# Side-chain changes in a minibinder for an MPN domain-containing protein

The target was an MPN domain-containing protein from Pseudomonadota.

Target sequence: MAGQDVFSAEVLGAIYRHAAETYPEECCGFVFADARVHRGENIQNQLNERSPEVYRRSAANGYTFAVADTLLLNRSLRGDNPVRVIYHSHPDVGAYFSREDEDKALFMGQPIHPVTYLVVDVRAGEAMGAKLFEWNGEGFVCSREFPGNP

Starting binder sequence: MSLDEEIDEAIEKGDFEKAEKLLERMEELFFSGDATSKEEKRKKAKELLEKLEKIAEKLKKGIEKRSSEAAERLEKKLMEYFDRVMAFLNAADR

Predicted complex (target, then binder):
Amino acid sequence: MAGQDVFSAEVLGAIYRHAAETYPEECCGFVFADARVHRGENIQNQLNERSPEVYRRSAANGYTFAVADTLLLNRSLRGDNPVRVIYHSHPDVGAYFSREDEDKALFMGQPIHPVTYLVVDVRAGEAMGAKLFEWNGEGFVCSREFPGNP
Amino acid sequence: MSLDEEIDEAIEKGDFEKAEKLLERMEELFFSGDATSKEEKRKKAKELLEKLEKIAEKLKKGIEKRSSEAAERLEKKLMEYFDRVMAFLNAADR
């Protein structure tokens, strides 16, 4: 088997478990080129509680990677096993790429990272599916959809 | 004294508002340098990443000892700036 798709049933299962376990809050993480899934730490609640005027969203509707995760992401992008996918979950609102998601993914009108974004739809503690968003030169568009419980 | 050294000194003294203003100035100079060649900007980006890592570690230690709203705001801006410089360098290398 010569295929090179990181979205095996095993990878999707790991992502879906992370999203379901984190519900009703947003989870976040990465998938590396070798298909290893890394669970990120969403520190949004801690930041919101510490400084609500600076960090206005809670983990119910936002995410911020811990510093260690951000450093790991960036170091990987310069190595031989780069992150290929950044994922996060949307509790009870569906898998869409919001304006806020897009703003985080762009710098000066261009993708900040050479990655794709997977958004998981989680409802009542169950991953209902996911959508993959990719840059097409003008915007992020849905390029793939995945069913729940692969 | 360079901007990164002034930022470091301000963090050591707990003057996080001063450090924030200096960081904003440093970012402005890096990204608005129209006269800087692409090659020179890549070289400056690599040097800048090393400086930003040191500043981030010092700030993280300071926040662990004593958190404040100004320190948290500075941390957020520093990490966003680091990420933007890193993205520039990664794009230039690929």
């Amino acid at each position: 088997m010569a295929g090179q798709d990181v979205f095996s049933a095993e990878v999707l299962g790991a992502i879906y478990r992370h999203a379901a376990e984190t519900y009703p809050e947003e989870c976040c993480g990465f998938v590396f080129a070798d298909a290893r899934v890394h669970r990120g730490e969403n520190i949004q609640n801690q930041l919101n509680e510490r400084s609500p005027e600076v960090y206005r969203r809670s983990a119910a509707n936002g995410y911020t990677f811990a510093v260690a995760d951000t450093l790991l992401l960036n170091r990987s992008l310069r190595g031989d096993n780069p992150v290929r996918v950044i994922y996060h979950s949307h509790p009870d609102v569906g898998a869409y790429f919001s304006r806020e998601d897009e703003d985080k993914a762009l710098f000066m009108g261009q993708p900040i990272h050479p990655v794709t974004y997977l958004v998981v739809d989680v409802r009542a503690g169950e991953a209902m599916g996911a959508k993959l968003f990719e840059w097409n030169g003008e915007g992020f568009v849905c390029s793939r959809e995945f069913p729940g419980n692969p | 004294m360079s901007l990164d050294e002034e930022i470091d000194e301000a963090i050591e003294k707990g003057d996080f508002e001063k450090a924030e203003k200096l960081l904003e100035r440093m970012e402005e100079l890096f990204f608005s340098g129209d006269a800087t060649s692409k090659e020179e900007k890549r070289k400056k980006a690599k040097e800048l990443l090393e400086k930003l890592e040191k500043i981030a570690e010092k700030l993280k230690k300071g926040i662990e000892k004593r958190s404040s709203e100004a320190a948290e705001r500075l941390e957020k801006k520093l990490m966003e700036y680091f990420d933007r410089v890193m993205a520039f360098l990664n794009a230039a290398d690929r």

Every structure and binding outcome described here was predicted by computation, and none was measured.

## p.Arg73Asp

The change p.Arg73Asp, in binder helix 4, ranked worse than the starting design, which remained the reference. Arg73 had only grazed target Val54, and the mutant could not be placed on the target with confidence. So faint a contact did not explain the loss.

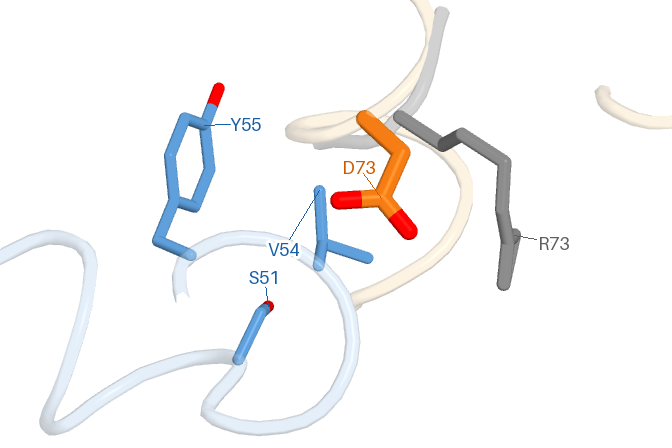
p.Arg73Asp overlaid on the reference pose near target Ser51, Val54 and Tyr55, with the old side chain gray, the new one orange and target residues blue. Throughout, dashed lines are the polar contacts of just the one model drawn; only those that persist from model to model count as bonds in the text.

## p.Asp83Arg

With p.Asp83Arg in helix 4, the binder was predicted to bind worse, so Asp83 stayed. The aspartate had hydrogen-bonded to target Asn74 and rested against target Ile112, whereas the mutant had no reliable binding pose. A long, positive side chain probably could not stand in for a short hydrogen-bond acceptor.

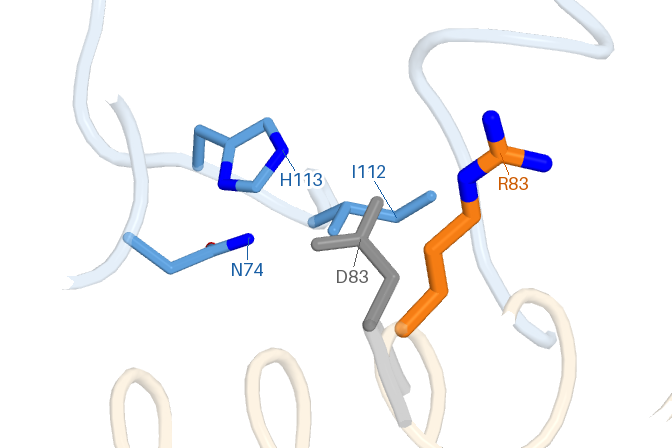
p.Asp83Arg with target Asn74, Ile112 and His113.

## p.Arg84Pro

The helix 4 change p.Arg84Pro brought a large predicted gain and became the reference. Proline lay against target Phe107, as arginine had, but the binder shifted its pose. Binder Lys46 now met target Arg78, binder Glu53 formed a salt bridge to that same arginine, and binder Asn90 hydrogen-bonded to the backbone of target Pro111. A salt bridge from binder Glu75 to target Arg50 was lost.

Proline lacks a backbone amide hydrogen and usually disturbs a helix. Here it may have helped the helix settle differently while offering the aromatic ring a compact, nonpolar surface.

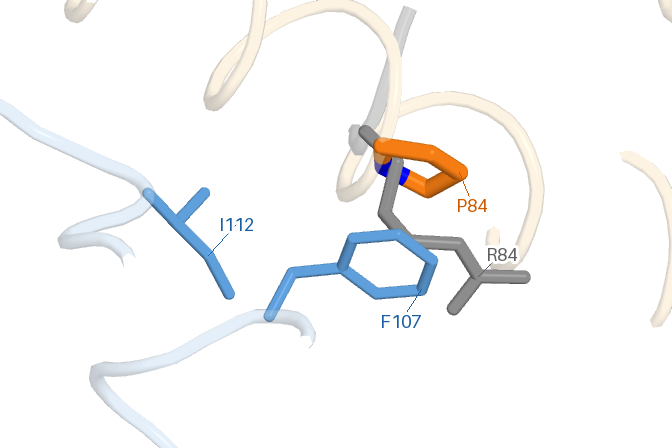
p.Arg84Pro with target Phe107 and Ile112.

## p.Asn90Leu

The mutant p.Asn90Leu, near the end of helix 4, ranked far worse and was dropped. Asn90 had hydrogen-bonded to the backbone of target Pro111 and leaned on target Pro114; with leucine, no trustworthy pose emerged. Leucine is similar in size but its side chain cannot form hydrogen bonds, which suggested that the polar link to this loop mattered.

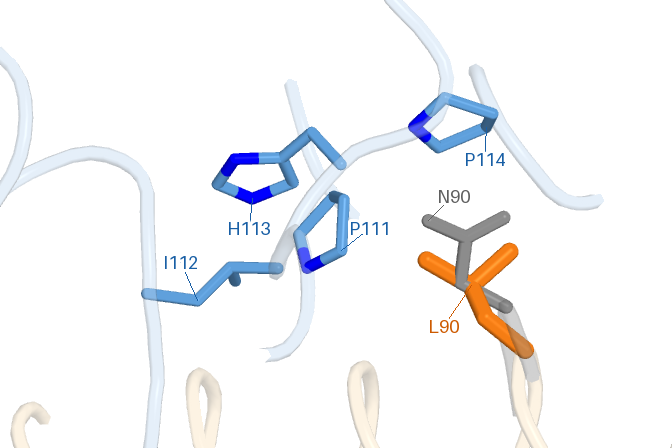
p.Asn90Leu overlaid on the reference pose, with target Pro111, Ile112, His113 and Pro114.

## p.Glu53Asp

After p.Glu53Asp in helix 3, the binder was predicted to bind more tightly, and the change joined Pro84 in the reference. Both acids formed salt bridges with target Arg75 and Arg78. Elsewhere, binder Phe82 gained contact with target Asn74, while binder Lys46 left target Arg78. Aspartate is one methylene shorter and may have held the same charge pairs with less side-chain freedom to give up.

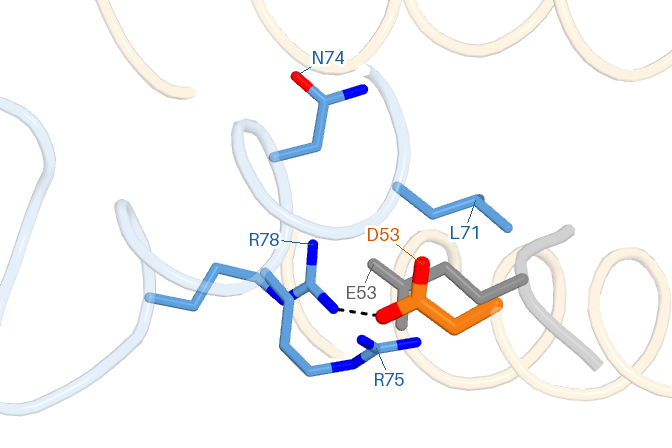
p.Glu53Asp with target Leu71, Asn74, Arg75 and Arg78.

## p.Lys76Ile

The change p.Lys76Ile in helix 4 ranked better and was carried forward with Asp53 and Pro84. Lysine had lain against target Tyr55, whereas isoleucine met target Leu47. Pairing two branched hydrocarbon side chains plausibly buried nonpolar surface more effectively. The gain came even though binder Glu57 lost a salt bridge to target Arg75.

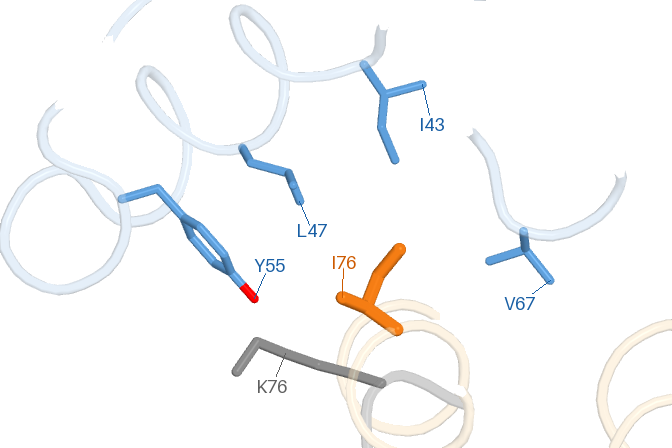
p.Lys76Ile with target Ile43, Leu47, Tyr55 and Val67.

## p.Glu69Asp

Predicted binding was about the same with p.Glu69Asp in helix 4, and the reference stood. Glutamate had hardly reached target Arg50, while aspartate formed a salt bridge with it. Charged groups must shed some water to pair, which may have cancelled the benefit.

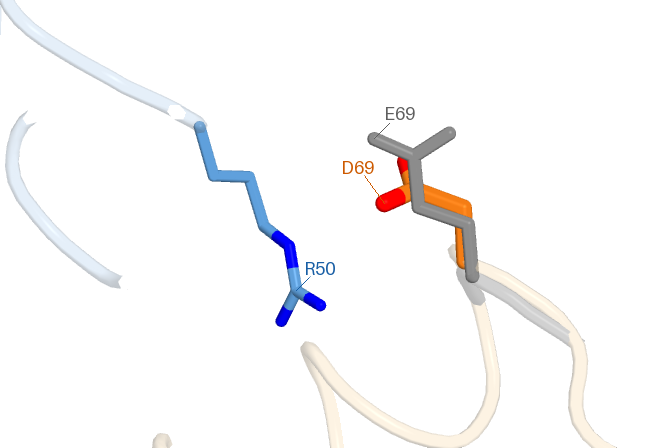
p.Glu69Asp with target Arg50.

## p.Asp53Trp

In helix 3, p.Asp53Trp caused a large predicted loss and was discarded. Aspartate had paired with target Arg75 and Arg78, and the mutant's position on the target was uncertain. Since both glutamate and aspartate had made those bridges, the likely causes were the missing negative charge, the bulky indole ring, or both.

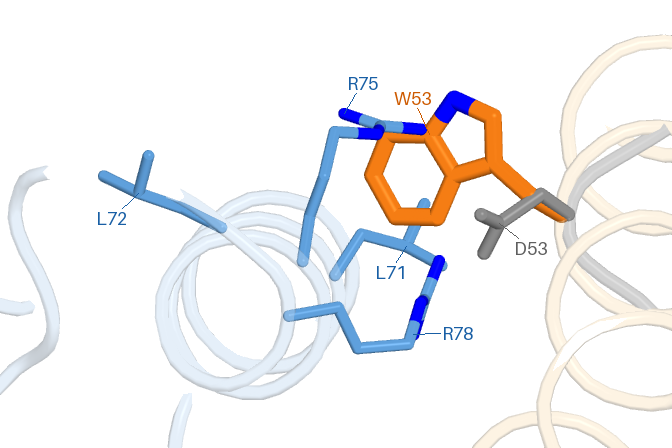
p.Asp53Trp overlaid on the reference pose, with target Leu71, Leu72, Arg75 and Arg78.

## p.Lys60Leu

The helix 3 mutant p.Lys60Leu was predicted to bind more weakly and was not kept. Lysine had had no consistent partner, whereas leucine reached target Val67. Binder Glu50 and Glu57 gained salt bridges to target Arg78 and Arg75, respectively, and binder Ala87 met target Phe107. However, binder Met79 came away from target Leu71. That hydrophobic contact may have been worth more than the additions, although its role was not tested separately.

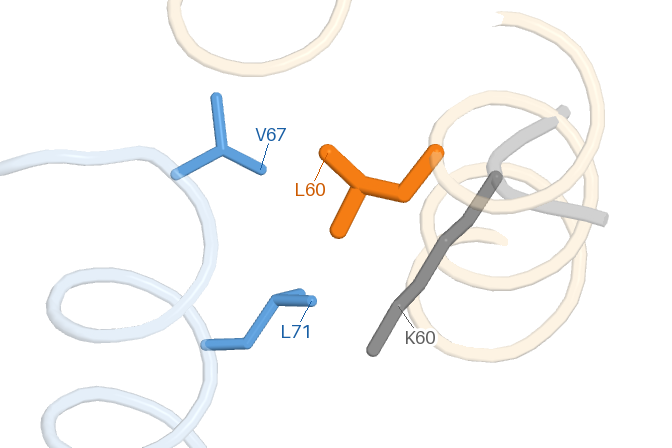
p.Lys60Leu with target Val67 and Leu71.

## p.Phe82Trp

Enlarging a helix 4 aromatic residue through p.Phe82Trp gave a predicted loss, so phenylalanine stayed. Phe82 had covered target Leu71 and Asn74, and tryptophan extended this to Val67 and Thr70. Binder Asp53 also met target Leu71, binder Glu72 lay against target Arg50, and binder Glu57 bridged to target Arg75. As with p.Lys60Leu, though, binder Met79 lost target Leu71. The larger ring may have disturbed an already close fit.

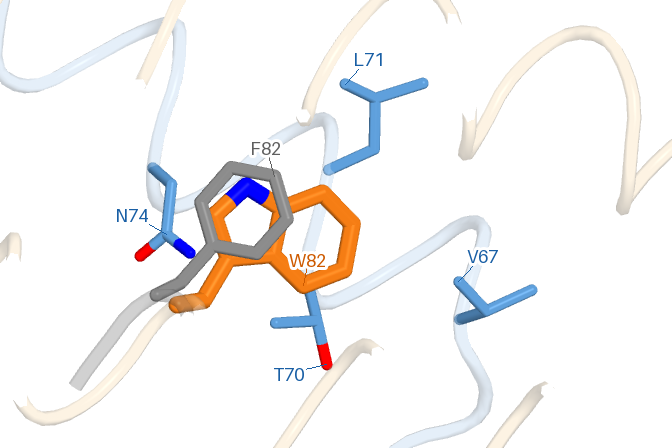
p.Phe82Trp with target Val67, Thr70, Leu71 and Asn74.

## p.Arg73Gln

The mutant p.Arg73Gln in helix 4 ranked about level with the reference and was set aside. Arginine had brushed target Arg50 and Ser51, and glutamine brushed only Arg50. The positive charge at this peripheral position seemed to matter little.

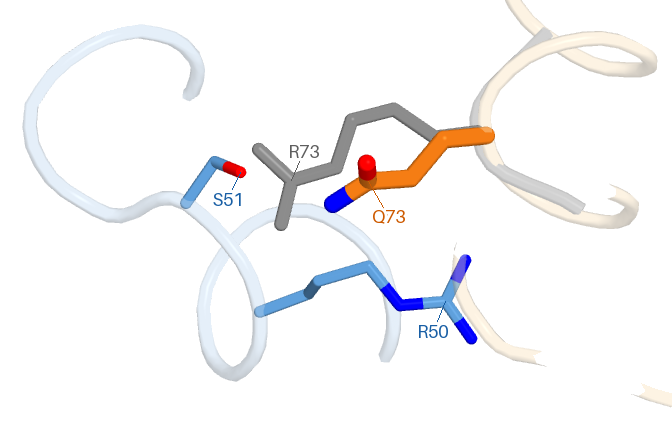
p.Arg73Gln with target Arg50 and Ser51.

## p.Lys54Arg

The change p.Lys54Arg in helix 3 left predicted binding essentially unaltered and was not adopted. Neither side chain made a lasting contact with the target, and both were positive, so the target probably faced much the same surface.

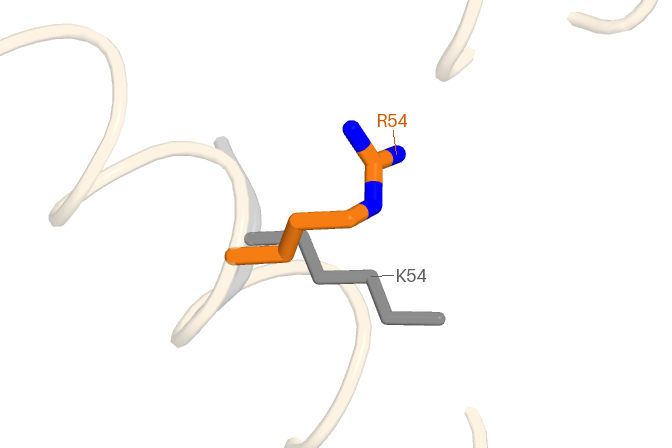
p.Lys54Arg, with no target residue near enough to be drawn.

## p.Ala87Phe

With p.Ala87Phe in helix 4, the binder was predicted to bind far worse, and alanine was retained. Ala87 had made only glancing contact with target Phe107, Pro111 and Ile112. Phenylalanine pressed against target Phe107 and Gln110, and the hydrogen bond from binder Asn90 moved from the backbone of target Pro111 to that of Ile112. The added bulk probably forced a poorer alignment between the helix and this loop.

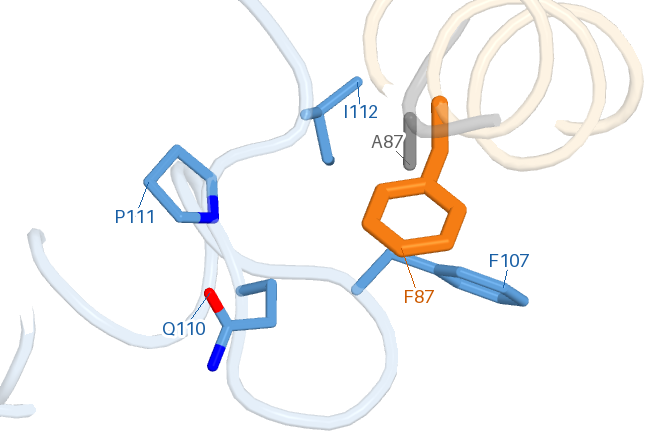
p.Ala87Phe with target Phe107, Gln110, Pro111 and Ile112.

## p.Arg73Asp with Asp53, Ile76 and Pro84

Made in the reference carrying p.Glu53Asp/p.Lys76Ile/p.Arg84Pro, the helix 4 change p.Arg73Asp ranked about the same and was not kept. Aspartate replaced light contacts to target Arg50 and Ser51 with a salt bridge to Arg50. The same change had ranked worse in the starting design, so its effect appeared to depend on the background, perhaps through the shifted pose.

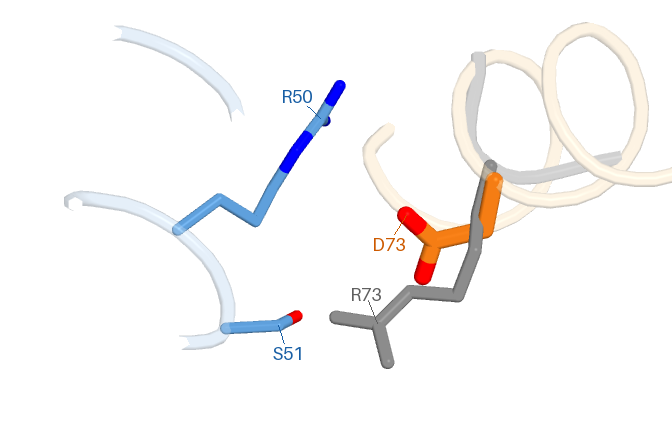
p.Arg73Asp with target Arg50 and Ser51.

## p.Ile76Met

In helix 4, p.Ile76Met produced neither a clear predicted gain nor a loss, and isoleucine stayed. Methionine kept the contact with target Leu47 and added target Ile43, while binder Glu57 regained its bridge to target Arg75. Nonpolar character seemed more important here than exact shape.

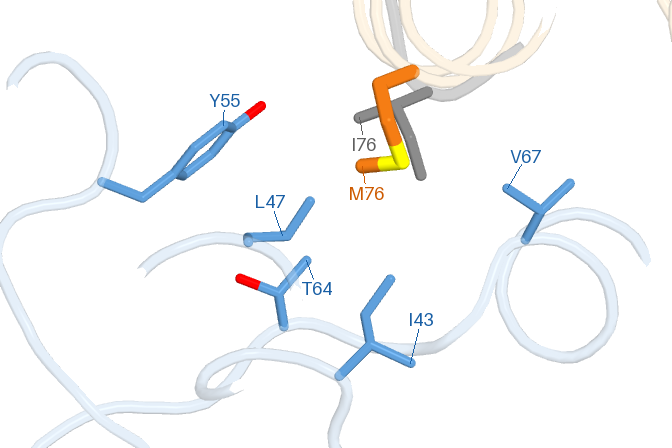
p.Ile76Met with target Ile43, Leu47, Tyr55, Thr64 and Val67.

## p.Glu75Ala

The helix 4 mutant p.Glu75Ala was predicted to bind about as well as the reference, which was retained. Glutamate had rested on target Val67, and alanine scarcely reached it. Binder Lys60 now met that valine, and binder Glu69 met target Arg50. Either the glutamate contributed little or these contacts compensated for it.

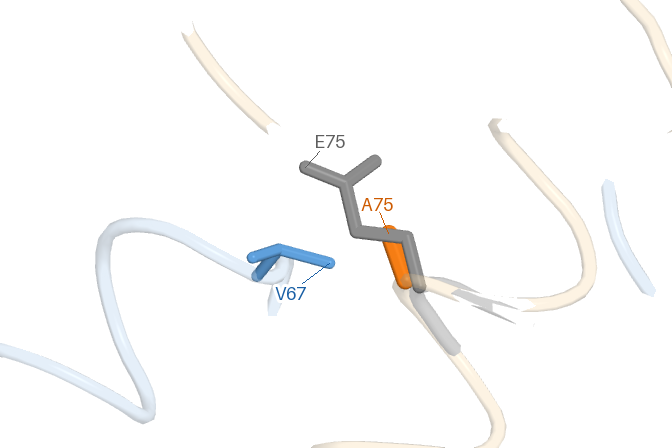
p.Glu75Ala with target Val67.

## The resulting design

The best design was p.Glu53Asp/p.Lys76Ile/p.Arg84Pro. It ranked far better than the start, and its interface was predicted with confidence.

Final binder sequence: MSLDEEIDEAIEKGDFEKAEKLLERMEELFFSGDATSKEEKRKKAKELLEKLDKIAEKLKKGIEKRSSEAAERLEIKLMEYFDPVMAFLNAADR

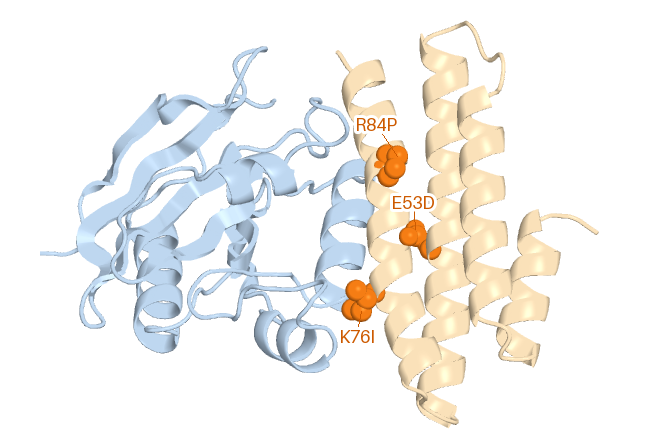
The whole final complex, with the target pale blue, the binder pale orange and side chains that differ from the start as orange spheres.

## What this target wants from a binder

The predictions favored an interface carried by binder helix 4 and supported by helix 3. At the target loop from Phe107 to Pro114, they preferred compact side chains: proline at binder position 84 against target Phe107, aspartate at 83 against target Ile112, a small alanine at 87, and asparagine at 90 to hydrogen-bond with the backbone of target Pro111.

Along the target's helical surface from Val67 to Arg78, the favored design presented nonpolar binder residues Leu49, Ala56, Met79, Phe82, Met86 and Leu89, of which only Phe82 was varied. Target Arg75 and Arg78 were best matched by an acid at binder position 53, with aspartate ahead of glutamate. Target Leu47 suited a hydrophobic partner at binder position 76, either isoleucine or methionine. Binder Glu72 already paired with target Arg50, and further bridges to it from positions 69 or 73 brought no predicted gain.

The predictions argued against losing the acids at binder positions 53 and 83, replacing the amide at 90 with a hydrocarbon, enlarging 82 or 87, and placing leucine at 60. They favored preserving the fit of existing contacts over simply adding more.